User: The target is ribosome-binding factor A from Afipia carboxidovorans.

Target sequence: MPRHSRGKSSSSASGASQRQLRVGELIRHAMADILAQGGVHDDTLAGHIITVPEVRMSPDLKLATVYVMPLGGHDTEAVLAALAHNKKFLRGEVAHRVNLKFAPELRFRVDERFDEAERIEKLLRTPAVQRDLNSDSDDNA

Starting nanobody, numbered sequentially along the chain: QLQLVESGGGLVQAGGSMRLSCAASRNVSSYLMGWHRQAPGKQRELVAKIGGGGISYADSVKGRFTISRDNTKNTVYLQMNSLKVEDTAVYYCAAVDPIENLHYWGQGTQVTVSS

Structure prediction before any mutation:
């Protein structure tokens, strides 16, 4: 199993089953694709670039908590409201794309932790940052 | 890793036009690309975006600004017409790979519109 943490929490499966993690990742991909392709006809959503860092499933798989981050980090309340307004449409599109028998309910939250982790990962991969770190065999703890 | 370099900014008279360019260090045809701007004391805001789902604009620039891309040059453009003093800002290019949940910013280019 790959240990690369692109786009995901660096969880080692403590606190969530493998089924929860797998379904969450399938839904994350679906949501990211739907939002990137402009599949929702909503002026507020069209006015932002929205990333989907993580989706966490409830243990019974009936609720998907979709963590989102508008690029630039502003208007988060308006974005959350627009996503909630389009919840029924999004739920149907997600279920279709991931071929689920029962579509989970969607709940939207802003995840500032994953935005910060993504920013740090990008910095570690830039030429300037990586040059500063190349003197170590392992990255700093 | 992806580097974005904006160019084309400067001083322009109100009512004038200017074209910004954002050169990417590699192919970005599959990315969601955007122009953002930040005026002093204000939040950075999306001005225009272009991606697989098409193009959209902020209400404040509709009809005046046009985003386009040339995938053979790995470059995204912002044509700004009928410029207003309130368009004065640092303009940033952004690129997003939504599937890998990665995003990149350019350094920004200053646009100053004088009355």
């Amino acid at each position: 199993m790959p240990r690369h943490s692109r786009g995901k929490s660096s969880s080692s499966a403590s606190g969530a089953s493998q089924r929860q993690l797998r379904v969450g990742e399938l839904i994350r991909h679906a949501m990211a694709d739907i939002l990137a392709q402009g599949g929702v006809h909503d002026d507020t959503l069209a006015g932002h670039i929205i990333t989907v860092p993580e989706v966490r499933m409830s243990p019974d798989l009936k609720l998907a908590t979709v963590y989102v981050m508008p690029l630039g980090g502003h208007d988060t309340e308006a974005v959350l409201a627009a996503l909630a307004h389009n919840k029924k449409f999004l739920r149907g599109e997600v279920a279709h794309r991931v071929n689920l028998k029962f579509a989970p309910e969607l709940r939207f939250r802003v995840d500032e932790r994953f935005d910060e982790a993504e920013r740090i990962e990008k910095l570690l991969r830039t030429p300037a940052v990586q040059r500063d770190l190349n003197s170590d065999s392992d990255d700093n703890a | 890793q992806l580097q974005l370099v904006e160019s084309g900014g400067g001083l322009v008279q109100a009512g004038g036009s200017m074209r910004l360019s954002c050169a990417a260090s590699r192919n970005v045809s599959s990315y969601l690309m955007g122009w953002h701007r930040q005026a002093p004391g204000k939040q950075r805001e999306l001005v225009a975006k272009i991606g697989g789902g098409g193009i959209s604009y902020a209400d404040s620039v509709k009809g005046r600004f046009t985003i386009s891309r040339d995938n053979t040059k790995n470059t995204v453009y912002l044509q700004m017409n009928s410029l207003k003093v309130e368009d004065t800002a640092v303009y940033y290019c952004a690129a997003v790979d939504p599937i890998e949940n990665l995003h990149y910013w350019g350094q920004g280019t200053q646009v100053t519109v004088s009355s």

Advisor: All structures and binding changes here come from computational prediction, with nothing measured in the lab.

User: Is the target predicted to be bound less tightly after L32N and P98D?

Advisor: Yes, far less tightly, so the starting design stays as the reference, the best so far. In the binder's CDR1, Leu32 rests against target Ile49, while the polar Asn32 only grazes it and Ala36. In CDR3, Asp98 trades proline's contact with target Ala36 for one with Ala32 and a backbone hydrogen bond to Arg28. Losing hydrophobic cover on Ile49 may be the cost, though the replacements cannot be separated.

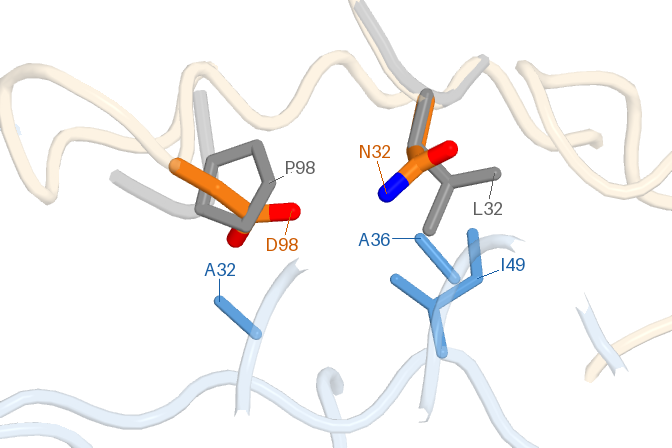
L32N and P98D are overlaid near target Ala32, Ala36 and Ile49, with old side chains gray, new ones orange and target residues blue. These views use one predicted model apiece and draw its polar contacts as dashes; the discussion ignores those that don't recur across predictions.

User: Quick check on N101Y with L102R: predicted gain, loss, or wash?

Advisor: A large loss. In the reference, CDR3's Asn101 lies against target Pro53, while binder Leu102 has no lasting contact. The variant cannot be placed reliably on the target, so there are no new contacts to explain the result.

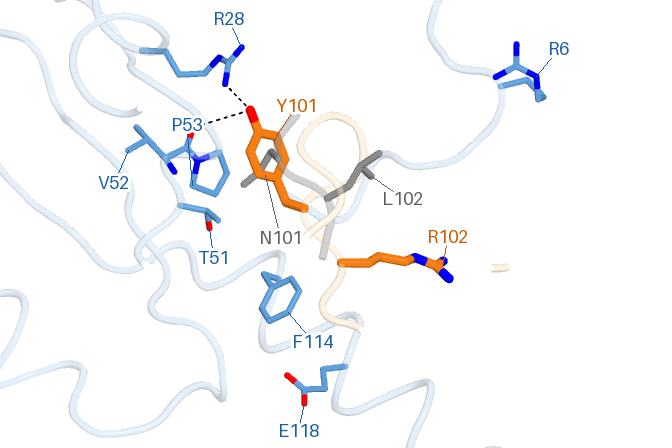
N101Y and L102R are shown with target residues including Arg28, Thr51, Val52 and Pro53.

User: If the binder carried G53W along with N101Y and L102R, would its predicted binding get stronger?

Advisor: No, it would weaken sharply. Gly53 in CDR2 originally just brushes target Ala36, Gln37 and Gly38. Tryptophan there does not rescue the other two replacements, and the binding arrangement is again uncertain.

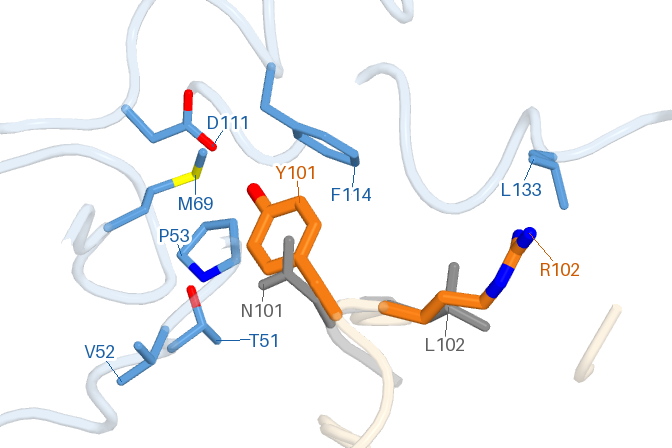
N101Y and L102R appear with target residues including Thr51, Pro53, Met69 and Phe114.

User: Should we expect looser binding after M33V, K49W and N101I?

Advisor: Yes, much looser. Binder Met33 has no regular partner, and Asn101 meets target Pro53. Lys49 in CDR2 hydrogen-bonds to the target backbone at Leu45, Ala46 and His48 and leans on Ala46 and Ile49. Tryptophan cannot reproduce that network, a plausible cause, but the variant has no trustworthy structure to confirm it.

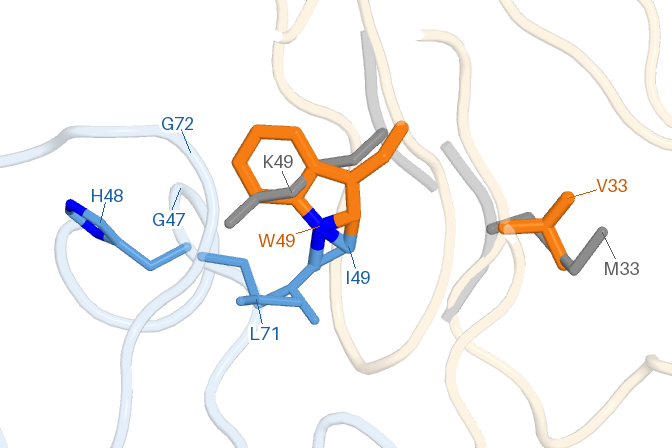
K49W and M33V are overlaid near target Gly47, His48, Ile49 and Leu71.

User: What is the prediction for L32W with N101G: gain, loss, or wash?

Advisor: A heavy loss. The binder's leucine beside target Ile49 becomes a bulky ring, and its asparagine beside target Pro53 loses its side chain. Either could disturb the fit, but the modelled complex is too uncertain to tell.

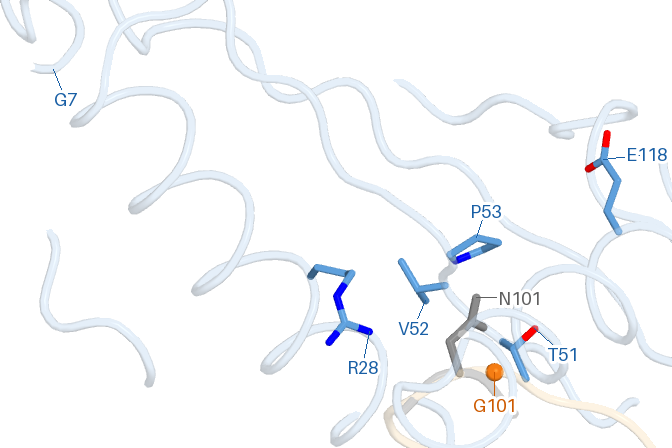
N101G is shown with target residues including Arg28, Thr51, Val52 and Pro53.

User: Would L32S and K49R strengthen the computed binding?

Advisor: No, it would fall steeply. Both original binder residues touch target Ile49. Serine offers little hydrophobic surface, and arginine keeps lysine's charge but changes its hydrogen-bonding geometry. These remain guesses, because no dependable placement emerges.

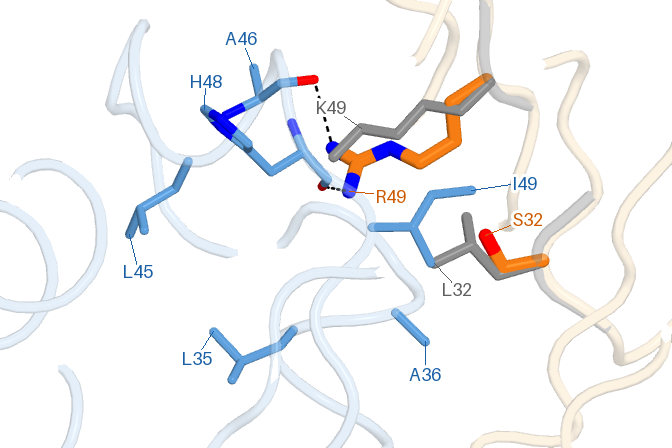
K49R and L32S are overlaid near target Ala36, Leu45, Ala46, His48 and Ile49.

User: Is the target expected to be held less tightly after N101G, L102N and H103A?

Advisor: Yes, less tightly, and the start remains the reference. Binder Gly101 gives up target Pro53 and only skims Arg28 and Thr51. Binder position 102 still lacks a steady partner, and Ala103 keeps histidine's contact with target Leu71. The missing side chain at 101 may matter, although contacts also change elsewhere, including the loss of binder Arg44's backbone hydrogen bond to target His74.

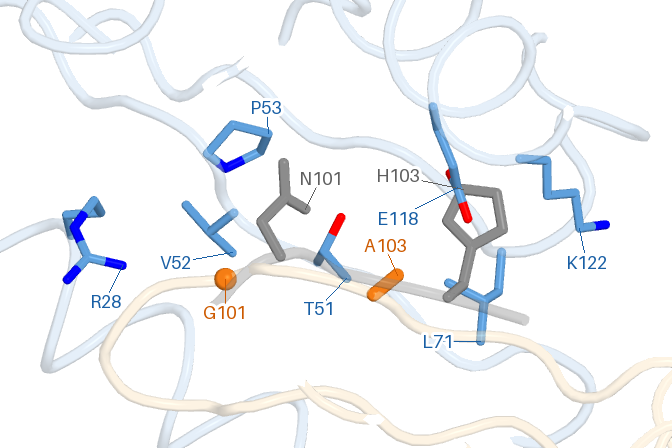
N101G and H103A are shown with target residues including Arg28, Thr51, Pro53 and Leu71.

User: G51Y with G54S: modelled gain, loss, or wash?

Advisor: A gain, and this becomes the reference. Neither CDR2 glycine engages the target consistently. Now Tyr51 hydrogen-bonds to target Asp33 and lies against Ala36 and Gln37, while binder Ser54 touches target Gln37 and hydrogen-bonds to its backbone. Together they probably help by giving the loop a grip on this partly polar helix.

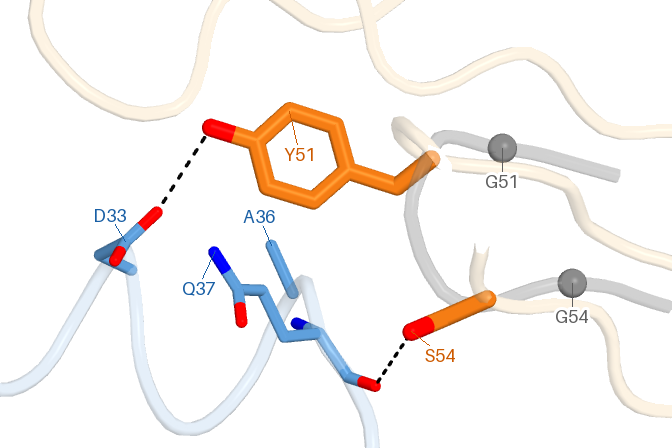
G51Y and G54S are shown beside target Asp33, Ala36 and Gln37.

User: If that binder also carried S56Y and I99A, would predicted binding get stronger?

Advisor: Yes, it would, and both carry forward. In CDR2, Ser56's hydrogen bond to the backbone of target Ala46 gives way to a tyrosine lying over Ala46 and Gly47, small residues that may leave room for a ring. Binder Ala99 keeps isoleucine's backbone hydrogen bond to target Arg28 and its contact with His29, suggesting the larger side chain is dispensable. The binder also shifts, bringing its Pro98 backbone into a bond with Arg28, so neither replacement earns sole credit.

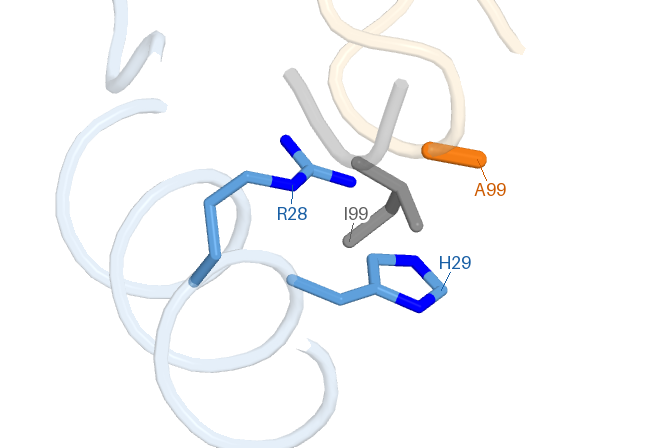
I99A is overlaid beside target Arg28 and His29.

User: Will the modelled grip loosen after L32M and Y104V?

Advisor: Yes, it loosens, so neither is kept. Binder Met32 touches target Ala36 and Ile49, as leucine does in the reference. Binder Val104 grazes target Arg119, where tyrosine has no stable contact. The cost may be indirect: the binder moves, and its Tyr51 and Ser54 lose their hydrogen bonds to the target helix.

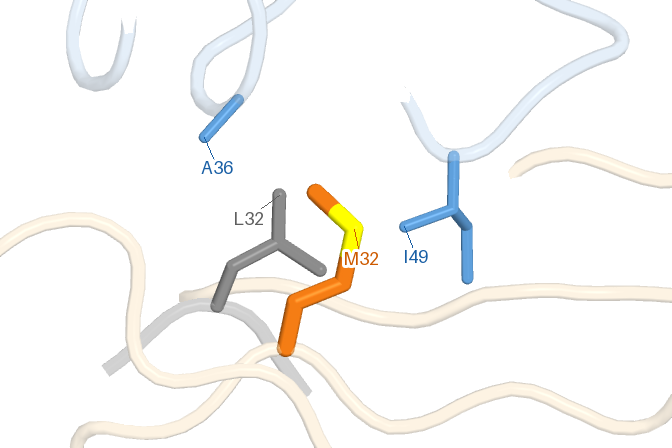
L32M is shown beside target Ala36 and Ile49.

User: Quick check on Y51V with P98Y: computed gain, loss, or wash?

Advisor: A wash, so the reference stands. Binder Val51 still touches target Gln37 but lets go of Asp33 and Ala36. Binder Tyr98 keeps proline's contacts with target Arg28 and Ala32, spreads over Asp33 and Ala36, and hydrogen-bonds to Asp33 and Gln37. As the binder shifts, a tyrosine from CDR3 seems to take over the job of the one removed from CDR2.

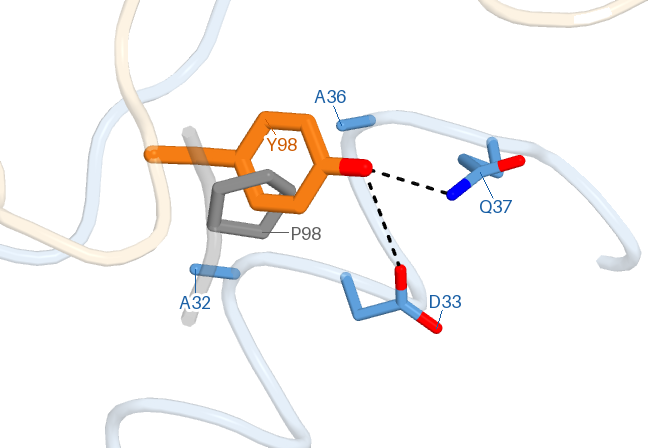
P98Y is shown with target Ala32, Asp33, Ala36 and Gln37.

User: With G52K, P98V and H103A, would binding be expected to strengthen?

Advisor: Yes, slightly, making this the reference. Binder Lys52 forms a salt bridge with target Asp33, where glycine has no steady contact. Binder Val98 preserves the contacts with target Arg28 and Ala32, while Ala103 nearly loses histidine's hold on target Leu71. The charge pairing is an appealing explanation, but the step does not isolate it, and a shift also lets binder Asn101 hydrogen-bond to the backbone of target Val52.

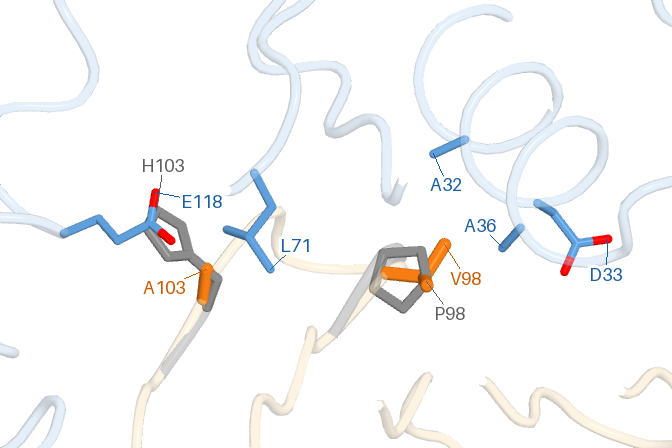
P98V and H103A are overlaid near target Ala32, Asp33, Ala36, Leu71 and Glu118.

User: Is the target predicted to be bound less tightly after K49Q and L102Q?

Advisor: Yes, far less tightly, and both are dropped. Binder Lys49 bonds to the target backbone at Ala46 and His48 and rests on Ile49. The shorter, neutral Gln49 bonds instead to the backbone of target Ala36, and the binder moves. Its position 102 has no consistent contact either way, so losing the lysine is the likelier cause.

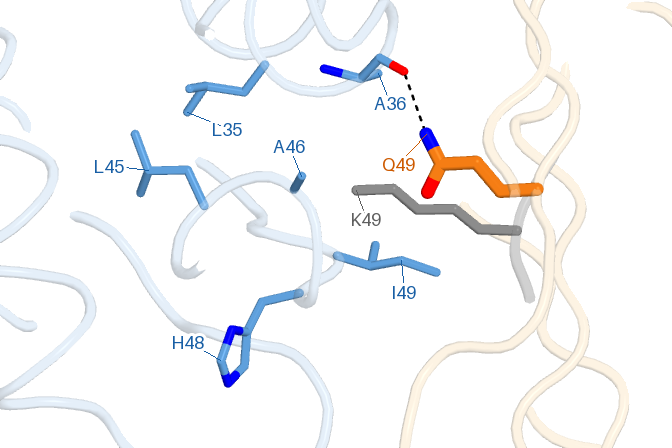
K49Q is shown with target residues including Ala36, Ala46, His48 and Ile49.

User: K52D with Y56N: predicted gain, loss, or wash?

Advisor: A wash, leaving the reference unchanged. Binder Asp52 exchanges the salt bridge with target Asp33 for a hydrogen bond to Gln37. Binder Asn56 only brushes target Gly38 and Ala46, where tyrosine covers Ala46 and Gly47. Repositioning may compensate, since binder Arg44 gains a salt bridge with target Asp132. Neither Lys52 nor Tyr56 looks indispensable.

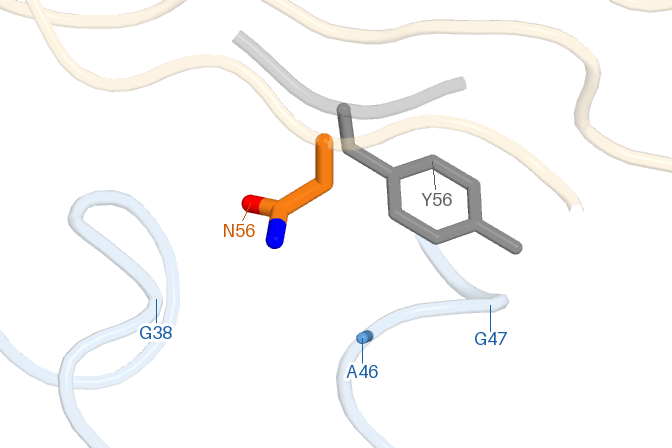
Y56N is shown beside target Gly38, Ala46 and Gly47.

User: If the binder carried Y51F and Y56T, would its modelled binding get stronger?

Advisor: No, it would weaken slightly, so the reference holds. Binder Phe51 still lies against target Asp33, Ala36 and Gln37 but lacks the hydroxyl that bonds to Asp33. Binder Thr56 reaches target Ala46 but no longer Gly47. Either loss could contribute, as could a shift that costs binder Lys49 its bond to the Ala46 backbone.

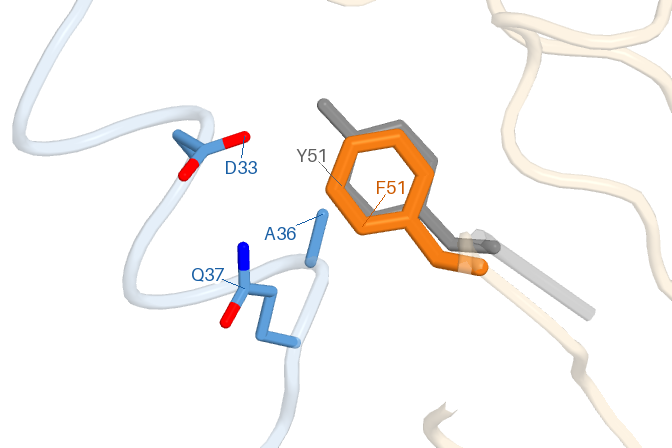
Y51F is shown beside target Asp33, Ala36 and Gln37.

User: Which design ranks highest overall, and what does this target want from a binder?

Advisor: The design carrying G51Y, G52K, G54S, S56Y, P98V, I99A and H103A ranks highest. It is predicted to bind far better than the start, with a confidently modelled interface.

Its sequence: QLQLVESGGGLVQAGGSMRLSCAASRNVSSYLMGWHRQAPGKQRELVAKIYKGSIYYADSVKGRFTISRDNTKNTVYLQMNSLKVEDTAVYYCAAVDVAENLAYWGQGTQVTVSS

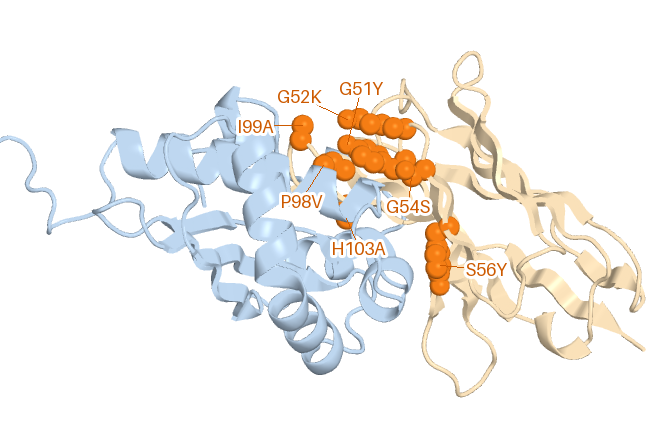
The whole final complex shows the target in pale blue, the binder in pale orange and side chains that differ from the start as orange spheres.

The predictions favor hydrophobic cover around target Ile49, supplied by binder Leu32 and framework Leu46, with binder Lys49 bonding to the nearby target backbone. Along the helix carrying target Asp33 and Gln37, they favor a ring that can also hydrogen-bond, such as binder Tyr51, accompanied by a small polar Ser54. Binder Lys52 and Tyr56 fit but appear more negotiable.

In CDR3, Val98 and Ala99 hold target Arg28 through their backbones, which seems to allow some side-chain variety, while binder Asn101 meets target Val52 and Pro53. Framework Trp105 extends the interface to target Leu71 and Glu118.

The predictions argue against replacing binder Leu32, Lys49 or Asn101. Every variant that alters one of them fares worse, although each also carries other replacements.